Client: The target is a polymer-forming cytoskeletal protein from Alphaproteobacteria: MKAVHGNLDGPLALDEDIALYGRVSGGATVRSGKRFILHGTIAGDLRVEKDARAVVRGTVAGRIYNDGGRVELFGMADAIASSSRDGVTIIDPAAHVLGGGKPRSAAPRRSGTRHLPL

The starting nanobody, with residues numbered sequentially along the chain, is: EVQLVESGGGLVQPGGSLRLSCAASGSTSGVIAKAWYRQAPGKGRELVAGIIADVSITYADSVKGRFTISRDNAKNTLYLQMNSLRPEDTAVYYCAFVTLDGVTGKYTTYWGQGTLVTVSS

Predicted structure:
């Protein structure tokens, strides 16, 4: 896994396995099959594609969108949402989610139709 | 350590307005998030509005379009402008600042003692 430091201008498409200690403006997307660990900051949204994995120990100054991957949140985000029933979202009890949103783990975005294909 | 003092609460009629202030002092260099929470009698504490890293603003659905969070970083002060107040907005309003220690990676939340807002005719 490659360690990345310093400040980067996004949006970033993460096409390799990365541990980010720096800051990214404009958001980031973890591409399918890739692994991402955030120790630093994303100023913008974080999107996690199908079969991607993100471990967020730092700060997402924006929303986390889990589009069928695995997201583990230990740090901070505005909110976290899932658009796919196939995704897994885990929010540590000590994490800071300001918007108060609970993950709808593998459920579709429509609240009354869990387990239905989209 | 961060000390927070809220002000601006009081009694107001429905439809009225109030502006809350939260003055911060102490070591504010590590502050990553600022927020207003409220707690009504017999209810849990809930987020009203928050700012992460000075760039991301969130509102509770019940206050969108009526309340505005803002800050003055030069004065280390957080504000909540509350318009079109309703009886269900009656609560103790708390200011919270969250710090991130750049060495340890630890997040710490500091709370004010609260300011009472009562909306009644």
């Amino acid at each position: 896994m490659k360690a990345v430091h310093g400040n980067l201008d996004g949006p970033l498409a993460l096409d390799e396995d990365i541990a980010l200690y720096g800051r990214v403006s404009g958001g980031a997307t973890v591409r399918s099959g890739k692994r991402f660990i955030l120790h630093g900051t994303i100023a913008g949204d974080l999107r996690v594609e199908k079969d991607a994995r993100a471990v967020v120990r730092g700060t997402v100054a924006g929303r986390i969108y889990n589009d069928g991957g695995r997201v583990e949140l230990f740090g901070m985000a505005d909110a976290i949402a899932s658009s796919s029933r196939d995704g897994v979202t885990i929010i540590d009890p000590a994490a800071h989610v300001l918007g108060g949103g609970k993950p709808r783990s593998a459920a579709p975005r429509r609240s009354g139709t869990r387990h239905l294909p989209l | 350590e961060v000390q927070l003092v809220e002000s601006g609460g009081g009694l107001v009629q429905p439809g009225g307005s109030l502006r809350l202030s939260c003055a911060a002092s102490g070591s504010t260099s590590g502050v990553i998030a600022k927020a207003w929470y409220r707690q009504a009698p017999g209810k849990g504490r809930e987020l009203v509005a928050g700012i992460i890293a000075d760039v991301s603003i969130t509102y509770a659905d019940s206050v969108k379009g009526r309340f505005t969070i803002s800050r003055d970083n030069a004065k280390n002060t957080l504000y909540l402008q509350m318009n079109s107040l309703r009886p269900e907005d009656t609560a103790v309003y708390y200011c919270a600042f969250v710090t991130l220690d750049g060495v340890t990676g630890k997040y710490t939340t500091y709370w004010g003692q609260g300011t009472l807002v009562t909306v009644s005719s």

Consultant: Every structure and every effect on binding here is computed, not measured.

Client: The first trial is I52R, in the binder's CDR2. Does it favour binding or disfavour it?

Consultant: Disfavours it, the predictions say. The binder's I52 nestles against the target's A61, M76, A77, D78 and L98, a largely hydrophobic patch. Arginine could in principle pair with D78, but the variant has no dependable placement on the target. I infer that a long, charged side chain fits this patch less well than compact isoleucine. The starting design stays.

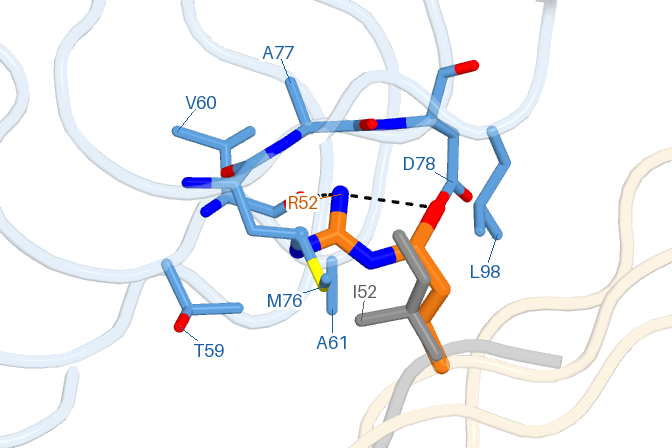
I52R beside the target's A61, M76, A77, D78 and L98, with the old side chain gray, the new one orange and target residues blue. In every panel, a dashed line is a polar contact in that particular model; the text goes by what most predictions agree on, which may be fewer bonds.

Client: Next is T58K, also in CDR2. Should that variant be considered a downgrade from the best design so far?

Consultant: Yes, a predicted downgrade. The binder's T58 makes a hydrogen bond to the target's D78, and with lysine the binding arrangement becomes uncertain. Opposite charges look attractive on paper, but a short hydroxyl side chain and a long, flexible amine reach different places. The geometry of the threonine probably matters more than added charge.

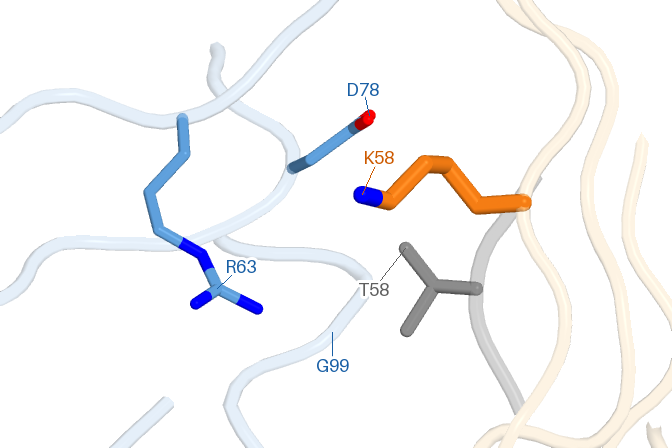
T58K with the target's R63, D78 and G99.

Client: With I32L, in CDR1, is binding to the target tightened or loosened?

Consultant: Loosened, by the look of the prediction. The binder's I32 rests on the target's T59 and M76, whereas the leucine variant finds no convincing pose. These side chains are equal in size and both hydrophobic, but isoleucine branches closer to the backbone. That shape may matter to the local fit or to the loop itself.

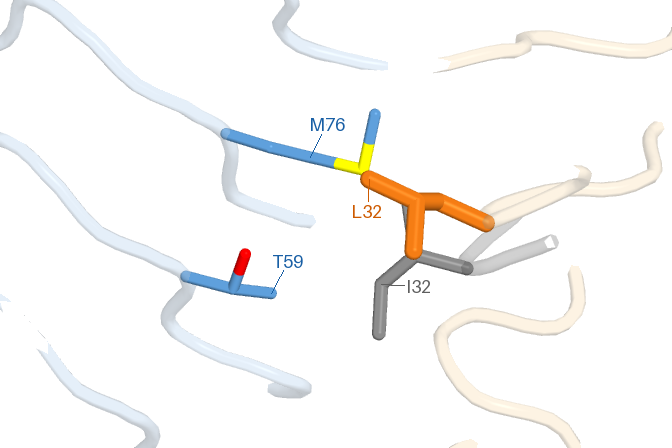
I32L with the target's T59 and M76.

Client: Explain what T58V does to the binding of the nanobody.

Consultant: It is expected to impair binding. Valine has nearly the shape of threonine, with a methyl in place of the hydroxyl, so it cannot make the side-chain hydrogen bond to the target's D78. The variant cannot be placed with confidence. Taken with the lysine result, this suggests that the position needs both a short reach and a hydroxyl.

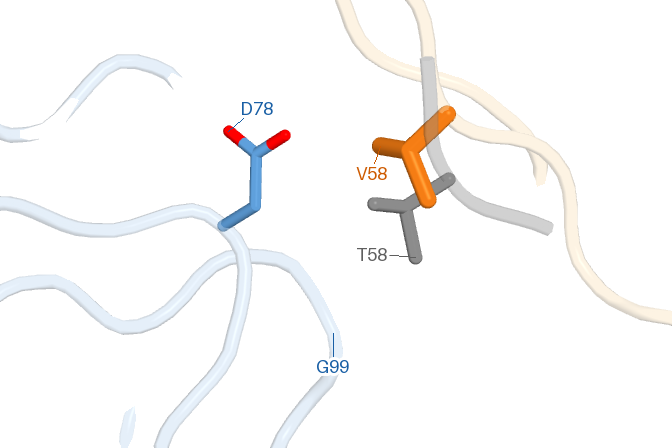
T58V with the target's D78 and G99.

Client: Does A33R, in CDR1, favour binding or disfavour it?

Consultant: It is predicted to disfavour it. The binder's A33 sets its methyl against the target's M76, which the binder's I32, I52, V98 and Y107 also touch. No reliable complex emerges with arginine. The space around that methionine is probably too crowded, and too nonpolar, for a large charged group.

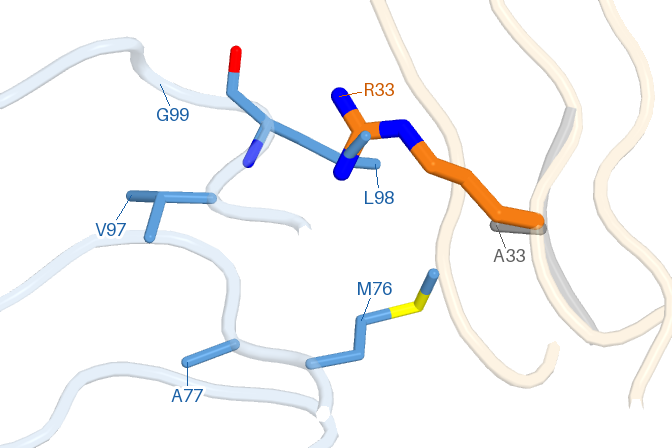
A33R, laid onto the earlier design's pose, with the target's M76, A77, V97, L98 and G99.

Client: I would like to know whether A53H, in CDR2, counts as a downgrade from the best design so far.

Consultant: Yes, it is modelled as a downgrade. The binder's A53 only grazes the target's A61, and the histidine variant has no settled position on the target. So light a contact does little to explain the loss. The ring may crowd its surroundings or disturb the loop next to the binder's I52.

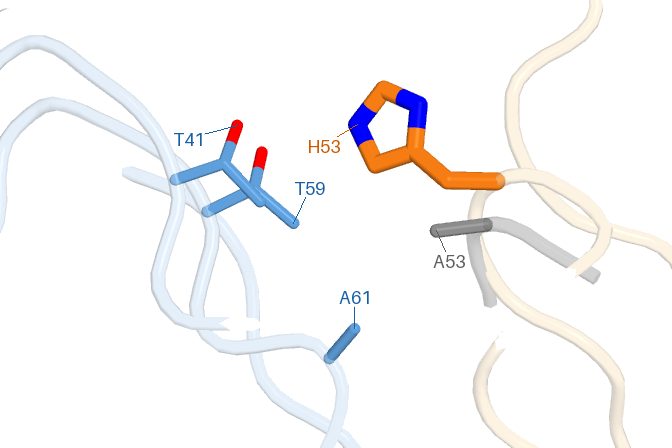
A53H with the target's T41, T59 and A61.

Client: With V98H, in CDR3, is binding tightened or loosened?

Consultant: Loosened, going by the computed result. The binder's V98 lies against the target's M76 and H96. With histidine there, it is unclear how the two proteins would meet. A small hydrophobic side chain presumably tucks in against the methionine more easily than a wider, more polar ring can.

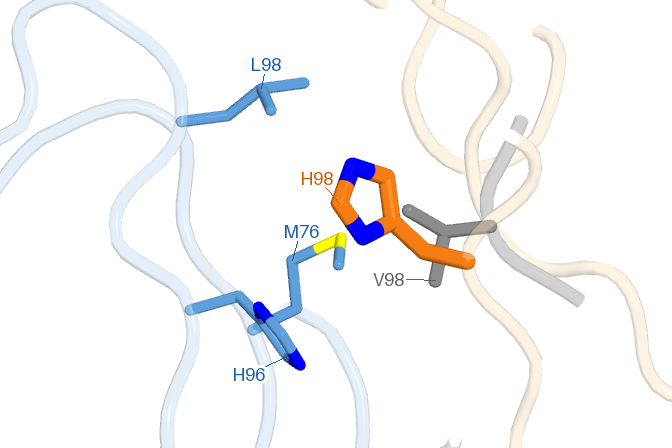
V98H with the target's M76, H96 and L98.

Client: Explain what I52F does to binding.

Consultant: It impairs predicted binding. Phenylalanine keeps the hydrophobic character that isoleucine offers to the target's A61, M76 and L98, yet it gives no trustworthy pose. That suggests charge was not the only difficulty with arginine. A broad, flat ring, like a long chain, may be the wrong shape for this spot.

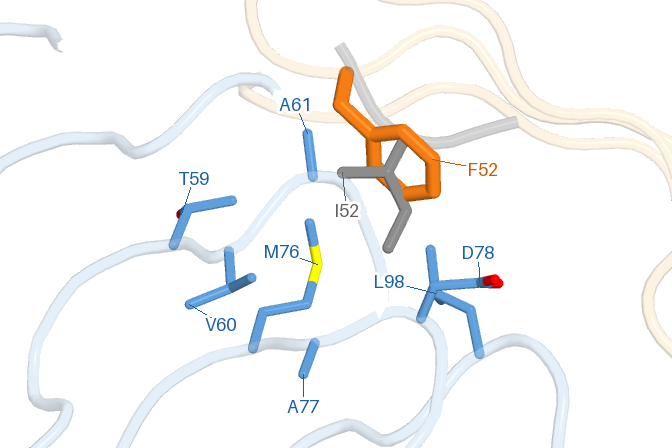
I52F with the target's A61, M76, A77, D78 and L98.

Client: Does I52Y favour binding or disfavour it?

Consultant: Disfavours it, as modelled. Tyrosine adds a hydroxyl that might donate a hydrogen bond to the target's D78, but no dependable arrangement replaces the packing of isoleucine. All the replacements so far at this binder position are larger than the original, which points to limited room.

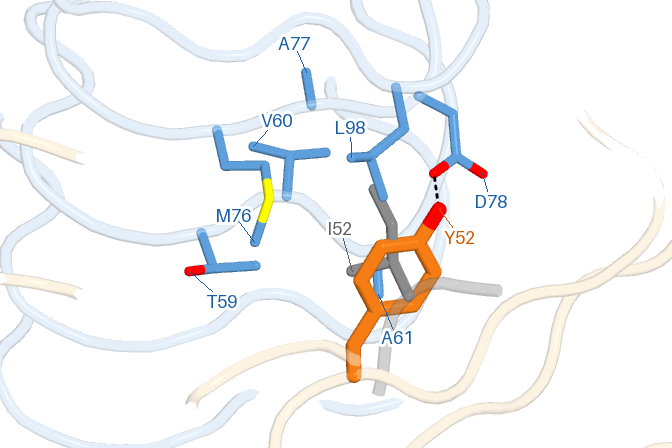
I52Y with the target's A61, M76, A77, D78 and L98.

Client: Should Y107A, in CDR3, be considered a downgrade from the best design so far?

Consultant: Yes, the prediction is a downgrade. The binder's Y107 hydrogen-bonds to the backbone of the target's G58 and T59 and to the T59 side chain, while leaning on the target's G75, M76 and H96. Alanine has neither ring nor hydroxyl, and the complex becomes uncertain. The tyrosine looks like an anchor, though this swap cannot separate the value of its packing from that of its hydrogen bonds.

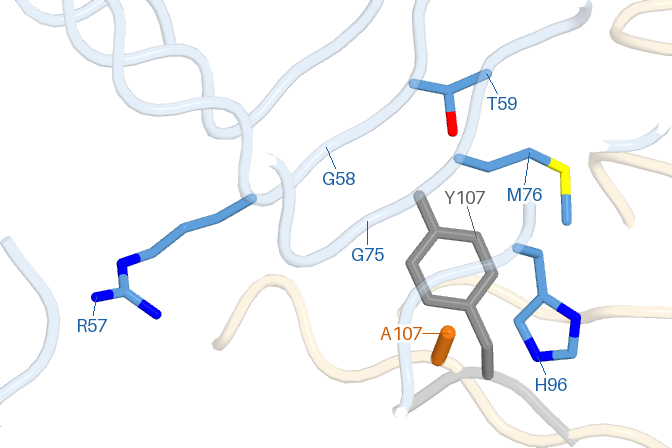
Y107A with the target's R57, G58, T59, G75, M76 and H96.

Client: With T58F, is binding tightened or loosened?

Consultant: Loosened, according to the prediction. Phenylalanine gives up the hydrogen bond to the target's D78 and brings a bulky nonpolar ring near that carboxylate, and no credible pose results. Lysine, valine and phenylalanine differ widely, but all lack the short hydroxyl side chain, which is the simplest explanation for their shared outcome. The starting design is still the best design so far.

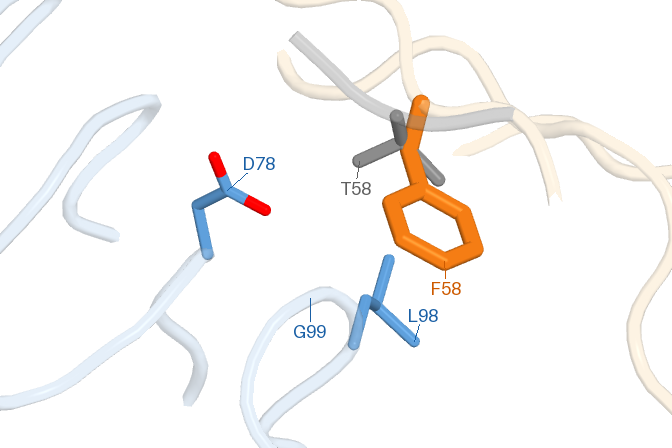
T58F with the target's D78, L98 and G99.

Client: Explain what T109S, in CDR3, does to binding.

Consultant: It enhances predicted binding. The binder's T109 hydrogen-bonds to the target's H96, and serine keeps that bond while shedding a methyl group. The binder also shifts on the target. Losing the methyl may let it settle more comfortably, but the contact is the same before and after, so that is only a guess. T109S is carried forward in the best design so far.

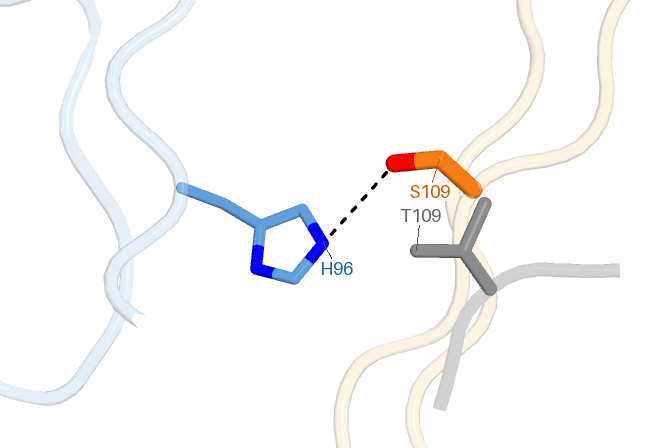
T109S with the target's H96.

Client: On that background, does I51R, at the start of CDR2, favour binding or disfavour it?

Consultant: Favours it, in the computed comparison. The binder's I51 hardly reaches the target's L98, and the same is true of arginine, so its own contacts do not explain the gain. The pose moves, and the binder's V55 comes to rest on the target's A61. The benefit may be indirect, through the way CDR2 sits. The best design so far now carries I51R/T109S.

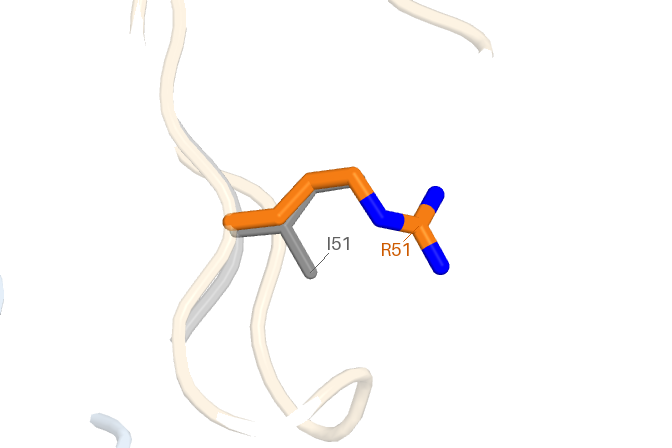
I51R, with no target residue close enough to be drawn.

Client: I would like to know whether adding I32Y makes a downgrade from the best design so far.

Consultant: Yes, a large predicted downgrade. Isoleucine still sits against the target's T59 and M76 before the swap, and with tyrosine the binder has no assured placement. Bulk could contribute, but leucine also lost ground without being any larger. The two results fit a preference for the particular shape of isoleucine. I32 stays.

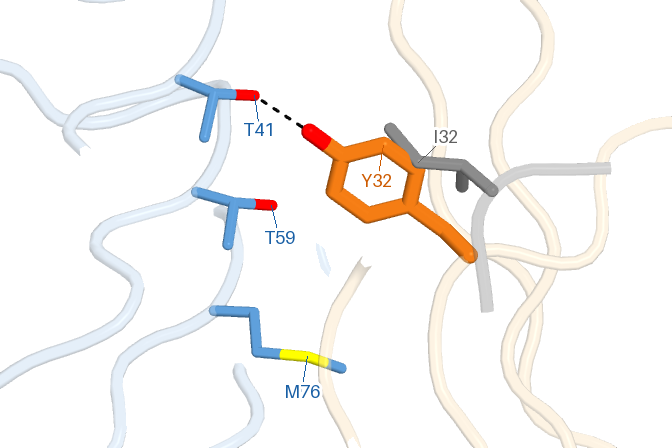
I32Y with the target's T41, T59 and M76.

Client: With I52G, is binding tightened or loosened?

Consultant: Loosened sharply, by the look of the prediction. Glycine removes the side chain that covers the target's A61, M76, A77, D78 and L98, and it may make CDR2 more flexible too. No reliable pose is found. Since larger residues also fared worse, this site appears to need filling by something of just about isoleucine's size and shape. I52 is kept.

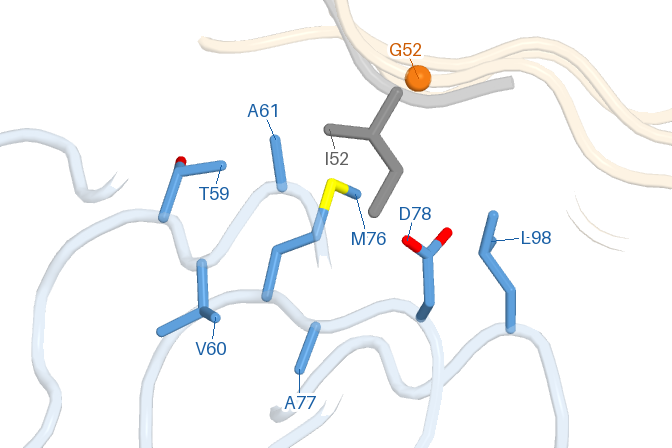
I52G, laid onto the earlier design's pose, with the target's A61, M76, A77, D78 and L98.

Client: Explain what S56Y, in CDR2, does to binding.

Consultant: It greatly enhances predicted binding. The binder's S56 touches the target's A61 and hydrogen-bonds to D78. Tyrosine retains both interactions and also packs against the target's G62 and D78. Glycine has no side chain, so it plausibly leaves an open surface for a ring to lie on. The binder shifts again: its I52 loses contact with the target's A77, and its V55 leaves the target's A43 and A61. The broader packing seems to outweigh those losses, and S56Y is carried forward.

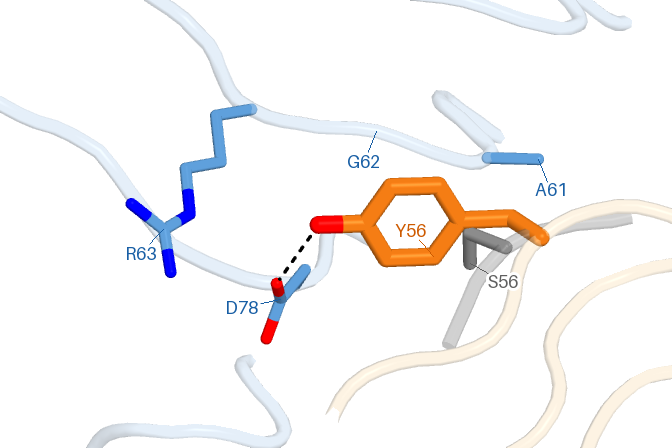
S56Y with the target's A61, G62, R63 and D78.

Client: Which design comes out best overall?

Consultant: The one with I51R/S56Y/T109S, which is predicted to bind far better than the start and has a confidently modelled interface. Its sequence is: EVQLVESGGGLVQPGGSLRLSCAASGSTSGVIAKAWYRQAPGKGRELVAGRIADVYITYADSVKGRFTISRDNAKNTLYLQMNSLRPEDTAVYYCAFVTLDGVTGKYTSYWGQGTLVTVSS

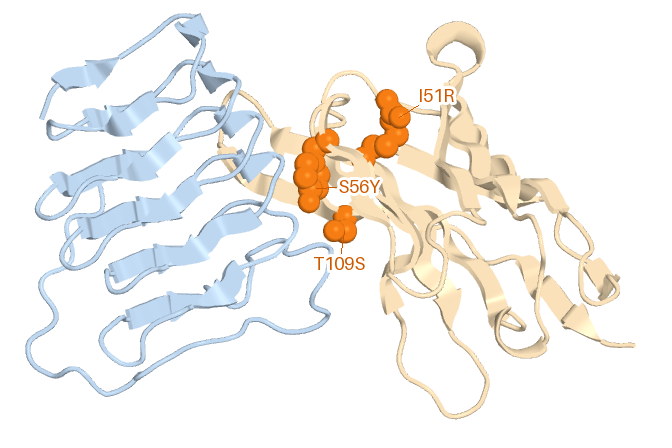
The whole final complex, with the target pale blue, the binder pale orange and the side chains that differ from the start as orange spheres.

Client: What does this target want from a binder?

Consultant: The predictions favour closely fitted nonpolar side chains around the target's M76, with hydrogen bonds to either side. On the binder, that means small A33, compact V98 and branched I52, which also reaches the target's A61 and L98. The binder's Y107 packs on M76 while bonding to the target's G58 and T59. Its framework contributes as well, with L47 against the target's L98 and G99 and Y37 bonded to the backbone of that L98, though neither was varied.

At the polar sites, the predictions favour hydroxyl groups: the binder's T58 and Y56 for the target's D78, and S109 for the target's H96. Binder position 56 is where an aromatic ring pays off, lying over the target's A61 and G62. R51 and I32 are also preferred, though neither is among the final design's main contacts.

The swaps to avoid, on these predictions, are those that add bulk or charge at binder positions 33, 52, 53 and 98, strip the side chain from 52 or 107, or remove the hydroxyl at 58. A positive residue near the target's D78 is no assured gain, as neither R52 nor K58 is predicted to help.